Side-chain swaps in a nanobody against a Jannaschia DUF3572 protein

The target was a DUF3572 domain-containing protein from Jannaschia, or possibly one domain of it.

Target sequence: MKQDDAEVIALNALAWIAGADLLDTFQSSTGVDRDTIRQAAQDPELLGAVLDFVMMDDDWVQGVCRAQSLRHETFLAARAALPGGQSPHWT

Starting nanobody: QVQLQESGGGLVQPGGSLTLSCAASGYFIVLLTNGWFRQAPGKENEGVAAIIGVGGETTYADSVKGRFTISRDNAKDTVYLRMNSLKPEDTAIYYCASVREGGPSGRPETYWGQGTQVTVSS

Predicted complex (target, then binder):
Amino acid sequence: MKQDDAEVIALNALAWIAGADLLDTFQSSTGVDRDTIRQAAQDPELLGAVLDFVMMDDDWVQGVCRAQSLRHETFLAARAALPGGQSPHWT
Amino acid sequence: QVQLQESGGGLVQPGGSLTLSCAASGYFIVLLTNGWFRQAPGKENEGVAAIIGVGGETTYADSVKGRFTISRDNAKDTVYLRMNSLKPEDTAIYYCASVREGGPSGRPETYWGQGTQVTVSS
């Protein structure tokens, strides 16, 4: 998977987080401020962190995958194609 | 709640240029689909240009291709429509629209600006 394709998947996941009323939780968990979110399309490291946040809850992963018609394998491939993706970051 | 505020309309001569702006507040435009619609007197509302989805693909009505350019500045939460080579048939009220998608329900919400008048006449 190309990094550009993974960035789109992750940015759509951030949109899902916002629509699920989880954006405040994301910001508290990661320390990311509003200006960083505004620039998310140009921040592959942030986009990797978005997918790491989603992976904290299996229901969130299912929601993101359903919203984008993704298989779980494709979601994992997207995380792997973004910075920091070669090591698991989940708990 | 997404709020949209348009600006930049006005009177211009044929062949002239204008740039419309749409400032969004209450959300982040990087997370929205954004577009411009227009309605001329006695005509139906028509789509002009859009930045579709979070991926940012652009699309244009055939009547404006090559003359109009849609863009956005995510740092300013602002969408632009640069209109060049304006013609009298471009005279209309131009509306900014945004679609909020995502979330567990999957239900889209559409938000509209107030409209800005563009008049192209000699």

Nothing was measured in a laboratory: every structure was predicted, and every effect was judged from the computed interface.

The first variant made the swap Y27K in the binder's CDR1 loop (numbering is sequential along each chain). Y27 had no assignable partners, since the starting design could not be placed reliably on the target. The swap was computed to be unfavorable. The lysine version was also unplaced, so no contact explained the result, and the starting sequence remained the working design.

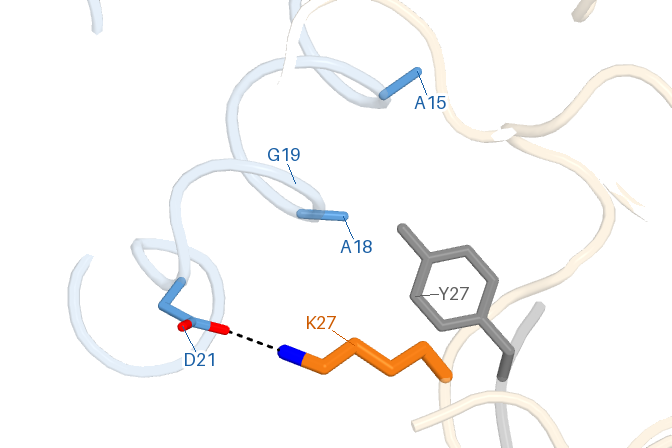
Y27K near target A15, A18, G19 and D21, with the old side chain gray, the new one orange and target residues blue. Here and below, any dashes link polar atoms that lie close in one sampled model; the discussion ignores those that don't recur across predictions.

G55R in CDR2 was paired with P104W in CDR3, again with no dependable contacts for the old residues. The pair was computed to be strongly favorable and became the working design. In a now well-defined complex, R55 rested on target V8, while W104 lay against target W16, A20, D59 and W60 and hydrogen-bonded to the A20 backbone. The broad indole ring plausibly anchored the loop among the target's tryptophans, although the gain belonged to both swaps together.

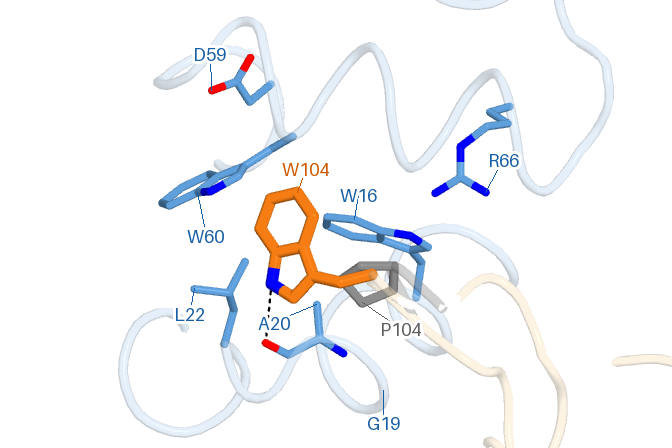
P104W among target W16, A20, D59 and W60.

G103S altered a CDR3 glycine whose backbone hydrogen-bonded to target W16. The computed effect was strongly unfavorable. Serine touched target W16, G19 and A20 and bonded to the backbones of W16 and A20, but binder W104 lost its contact with target D59. Making room for even a small side chain may have disturbed the neighboring tryptophan.

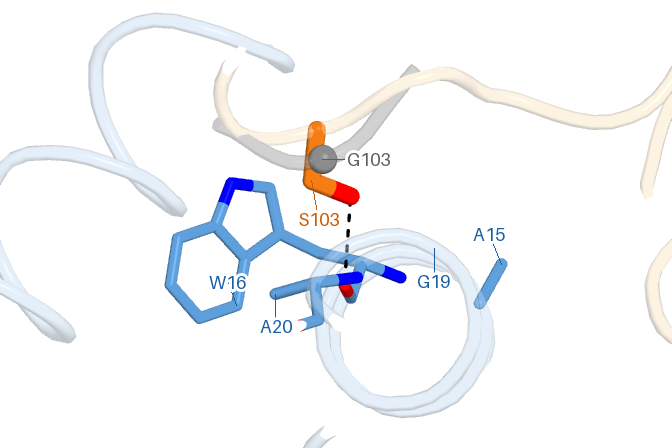
G103S beside target W16, G19 and A20.

R107E reversed the charge of a CDR3 residue that had no lasting contact with the target. It was computed to be neutral and was not kept. Glutamate found no partner either, which probably explained why the charge mattered so little.

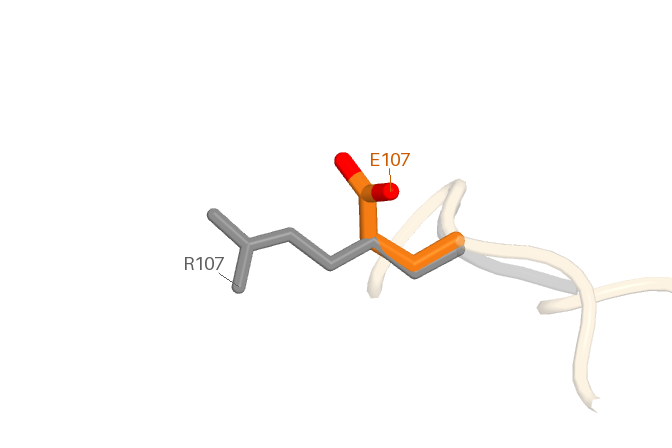
R107E, with no target residue near enough to draw.

R100E and E101P came together in CDR3. R100 had formed a salt bridge with target D21 and a hydrogen bond to the target's A18 backbone, while E101 had leaned on target A15 and W16. This variant was computed to be strongly unfavorable. E100 only grazed target A18 and G19, and P101 target A15 and G19, though binder Y27 gained a bond to the A15 backbone. An acid near target D21, a loop constrained by proline, or both could have been responsible.

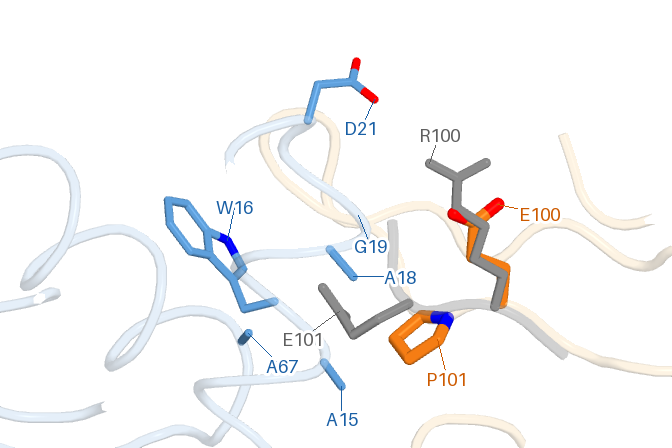
R100E and E101P near target A15, W16, A18, G19 and D21.

Another variant combined F28W with R100Q. In CDR1, F28 had nestled among target L23, R34, I37 and R38, while R100 had bonded to target A18 and D21. The computation rated the pair strongly unfavorable. W28 kept the same neighbors and added a hydrogen bond to the target's R34 backbone, whereas Q100 merely brushed target A18 and G19. The larger ring may have fitted poorly despite its extra bond, but its effect could not be separated from the glutamine's.

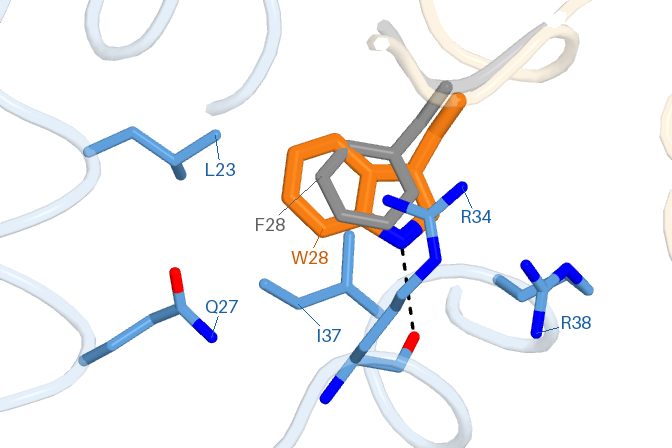
F28W among target L23, R34, I37 and R38.

E101I and G103H replaced the glutamate lying on target A15 and W16 and the glycine bonded to W16. Together they were computed to be strongly unfavorable. I101 scarcely reached target N12 and A15, and H103 had no stable partner. Binder W104 also lost target D59, W60 and its bond to A20, suggesting that the disturbance had spread along the loop.

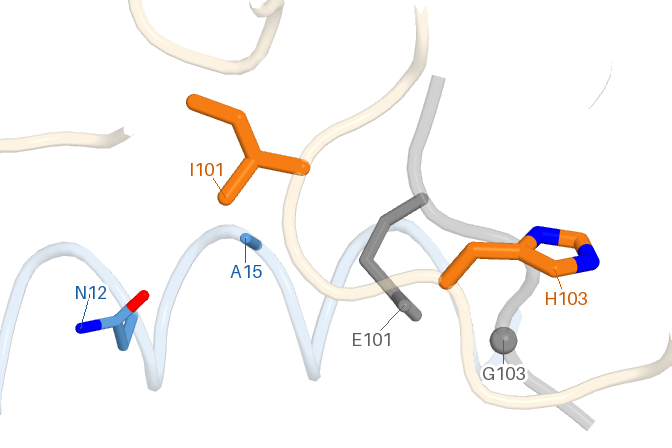
E101I and G103H, overlaid near target N12 and A15.

V54T changed a CDR2 valine that sat against target L11 and N12. The swap was computed to be favorable and entered the working design. Threonine kept the L11 contact and formed a hydrogen bond to N12. It has nearly the shape of valine, with a hydroxyl replacing one methyl, and so probably suited a spot where a hydrophobic side chain adjoined an amide.

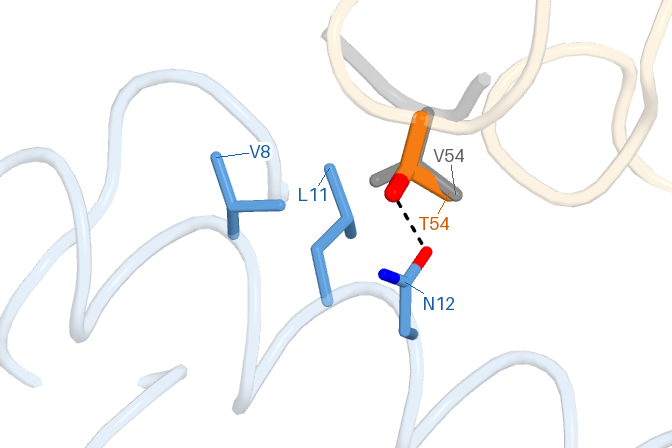
V54T beside target V8, L11 and N12.

Y27H was then tried with R107E. Y27 had rested on target A18, and R107 had no regular partner. The computed effect was neutral, and neither swap was retained. H27 met A18 only lightly and E107 remained unengaged, suggesting that close packing by the tyrosine contributed little.

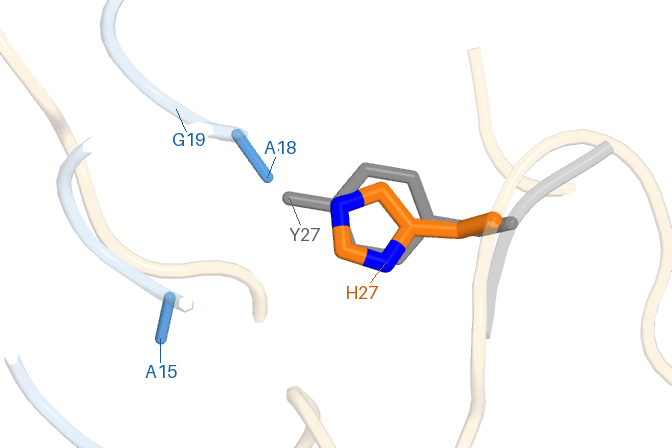
Y27H near target A15, A18 and G19.

L32I accompanied the reversal T54V. L32, in CDR1, had made no persistent target contact, while T54 had touched target L11 and bonded to N12. The combination was computed to be strongly unfavorable. Valine touched both target residues without the hydrogen bond, and I32 stayed off the interface. The missing bond seemed an incomplete explanation; isoleucine, which branches closer to the backbone than leucine, may have altered the binder's own loop packing.

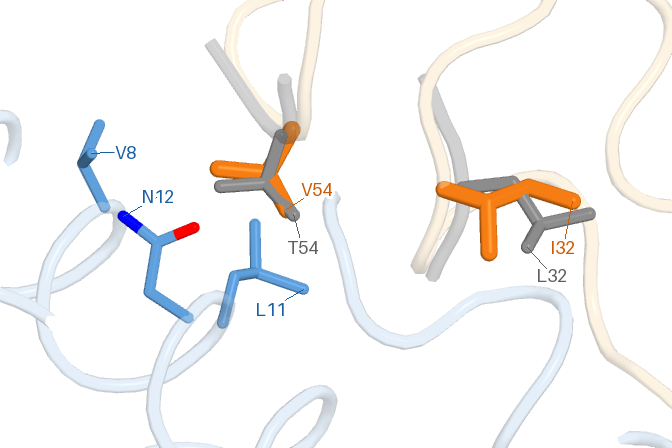
L32I and T54V, with target V8, L11 and N12.

E101P was tested alone, removing the glutamate that lay along target A15 and W16. By itself, it was computed to be strongly unfavorable. Proline made only glancing contact with target A15 and G19. Its short ring probably could not cover the same surface, and its restricted backbone may have reshaped CDR3.

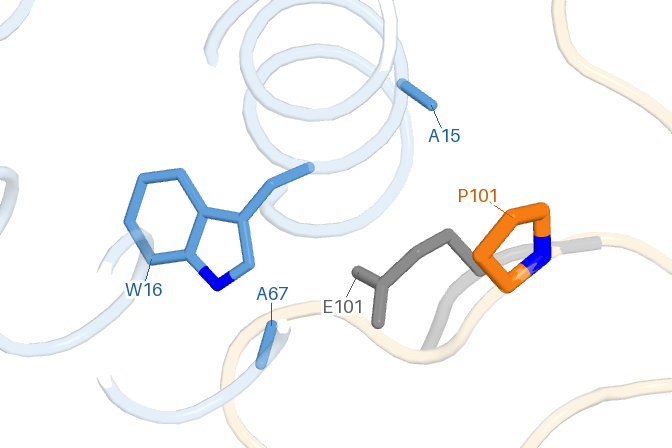
E101P near target A15, W16 and A67.

Y27H and T54V together replaced the tyrosine on target A18 and the threonine on target L11 and N12. The pair was computed to make little difference and was set aside. H27 skimmed target A18 and R34, and V54 touched target V8, L11 and N12. Elsewhere, binder R55 gained a salt bridge with target D5, and binder D77 met target R38. These additions may have offset the lost hydrogen bond to N12.

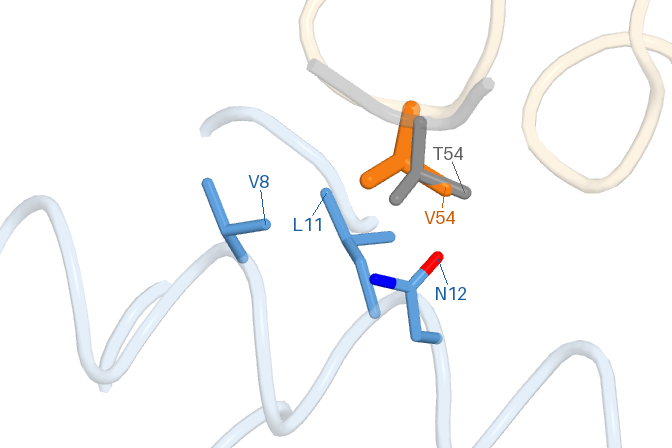
T54V beside target V8, L11 and N12.

Y27H was also combined with L32I, changing one residue that touched target A18 and one with no consistent partner. The computed result was strongly unfavorable, and the binder could no longer be positioned with confidence. Because Y27H had been tolerated in other pairings, suspicion fell on L32I, perhaps acting through the shape of CDR1.

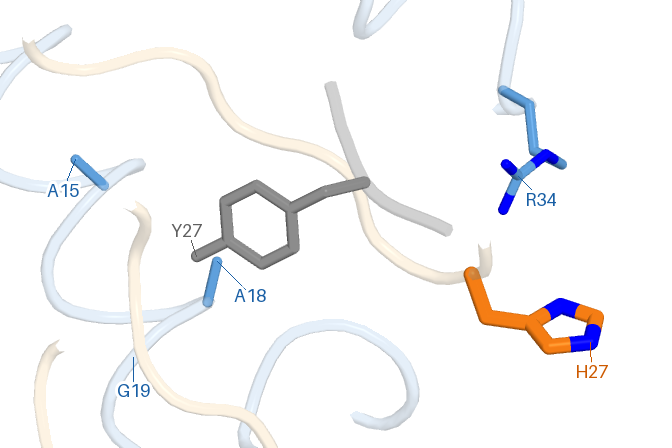
Y27H, overlaid near target A15, A18, G19 and R34.

V30S and R55G trimmed side chains that had contacted target L11 and V8, respectively. This pair was computed to be strongly unfavorable. No reliable complex emerged from which to read new contacts. Reduced cover over the hydrophobic side of that target helix was a plausible cause, with each swap's share unknown.

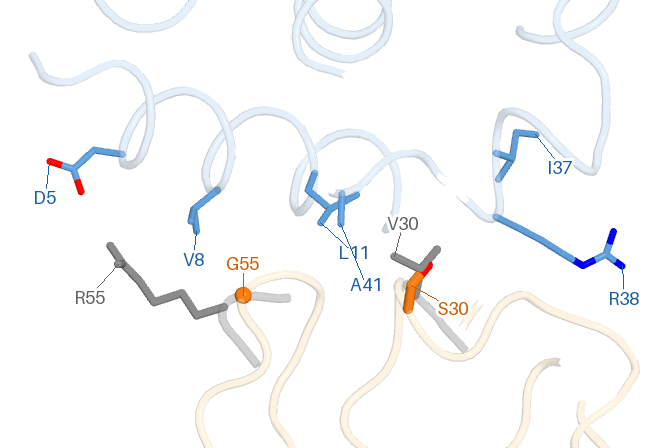
V30S and R55G, overlaid near target D5, V8, L11 and I37.

R55G next appeared with W104Y. R55 had lain on target V8, and W104 had spanned target W16, A20, D59 and W60. The variant was computed to be unfavorable. G55 hardly reached V8. Y104 kept W16, A20 and W60 and hydrogen-bonded to W60, but lacked the D59 contact and the bond to A20. Tyrosine appeared to be a partial substitute for tryptophan, although either swap could have carried the cost.

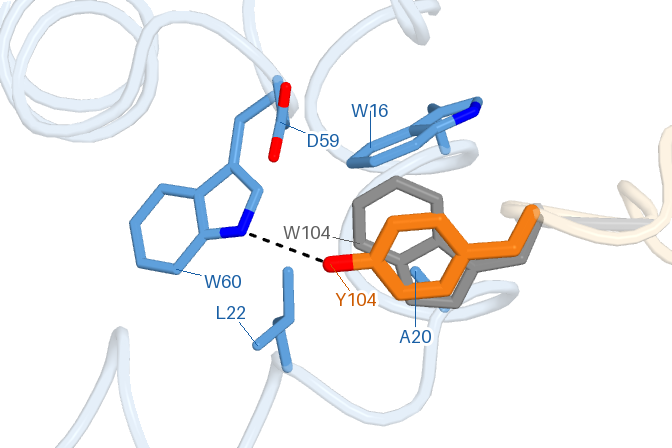
W104Y among target W16, A20, D59 and W60.

Y27R and G103I replaced the tyrosine touching target A18 and the glycine bonded to target W16. Their computed effect was strongly unfavorable. The binder adopted a different placement, with R27 forming salt bridges to target D43 and E45, and I103 lying on target P44 and P83. Bulk at position 103 may have spoiled the original fit, and the new charge pairs apparently did not compensate.

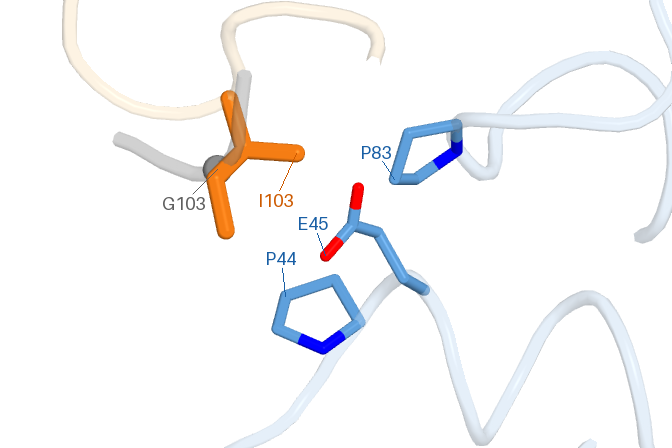
G103I, overlaid near target P44, E45 and P83.

T54I and W104S changed the threonine engaging target L11 and N12 and the tryptophan set against target W16, A20, D59 and W60. The swaps were computed to be strongly unfavorable, leaving no trustworthy binding geometry. Loss of the large aromatic surface was a likely cause, though isoleucine also removed the hydroxyl that had bonded to N12.

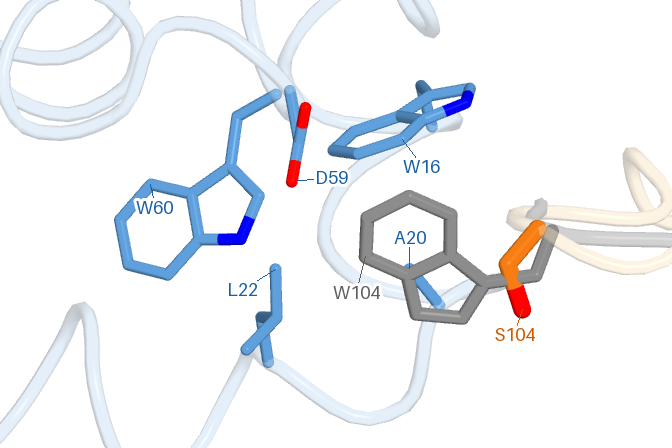
W104S with target W16, A20, D59 and W60.

E101P was joined with W104Y, altering two residues that shared target W16, with E101 also on target A15 and W104 on target A20, D59 and W60. The computation found this strongly unfavorable. P101 retained only A15, while Y104 touched W16 and A20 and bonded to W60. Binder G103 lost its backbone bond to W16, although binder D77 gained contact with target R38. Proline had been very costly alone and could have accounted for much of the loss.

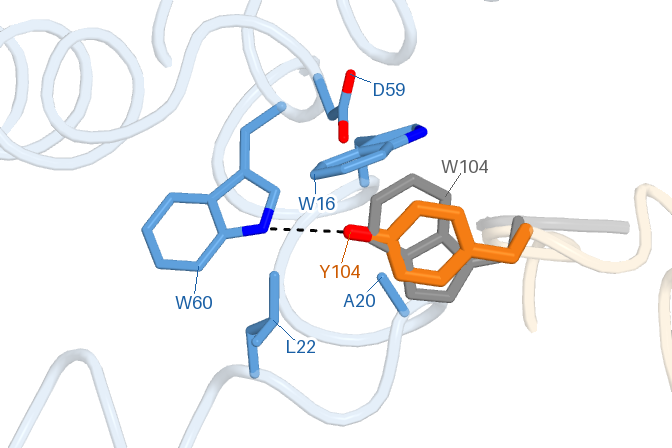
W104Y near target W16, A20, L22 and W60.

Y27H was paired with R100V. Y27 had rested on target A18, and R100 had bonded to that residue's backbone and formed a salt bridge with target D21. The variant was computed to be favorable and became the working design. H27 only brushed target A18 and R34, and V100 had no sustained target contact, so the contacts did not explain the gain. Valine may have suited the loop's conformation, but it was never tested alone. The salt bridge, at least, was dispensable in this setting.

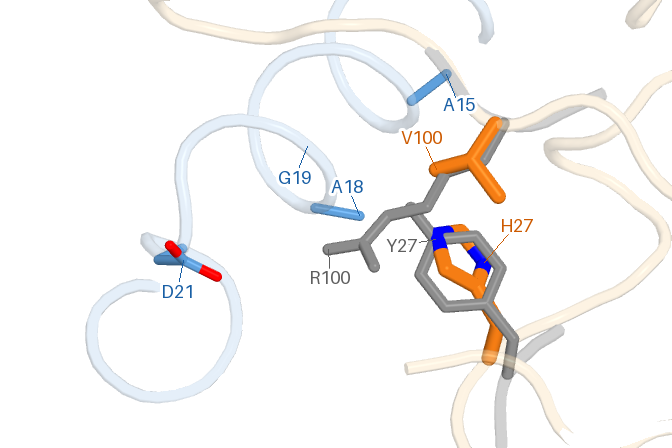
Y27H and R100V near target A15, A18, G19 and D21.

This variant was the best design overall, carrying Y27H, V54T, G55R, R100V and P104W. Relative to the start it was computed to be strongly favorable, and its interface was predicted with confidence.

Final nanobody: QVQLQESGGGLVQPGGSLTLSCAASGHFIVLLTNGWFRQAPGKENEGVAAIIGTRGETTYADSVKGRFTISRDNAKDTVYLRMNSLKPEDTAIYYCASVVEGGWSGRPETYWGQGTQVTVSS

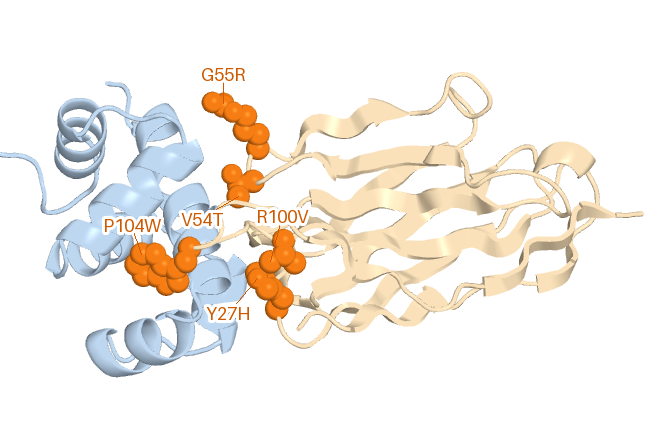
The whole final complex, with the target pale blue, the binder pale orange and side chains that differ from the start as orange spheres.

The predictions favored a binder that covered the target's helical surface with well-fitted, largely nonpolar contacts and a few hydrogen bonds. In CDR3, that meant tryptophan at 104 against target W16, A20, D59 and W60, glycine at 103 with its backbone bonded to target W16, and glutamate at 101 lying along target A15 and W16. In CDR2, they favored a small hydroxyl-bearing residue at 54 for target L11 and N12, and a long arginine at 55 over target V8. In CDR1, aromatic F28 filled the site formed by target L23, R34, I37 and R38, and aliphatic L31 covered target L11, L14 and A15. Framework D77 added a salt bridge to target R38, though neither it nor L31 was varied.

The clearest things to avoid were proline at binder position 101 and a side chain at 103. L32I, F28W, V30S, R55G and smaller residues at 104 also appeared only in unfavorable variants, but always alongside another swap. Position 107 tolerated charge reversal, and histidine at 27 with valine at 100 was preferred despite making less contact. An added hydrogen bond or salt bridge was therefore no guarantee of better predicted binding; such bonds seemed to help only when the surrounding fit was preserved.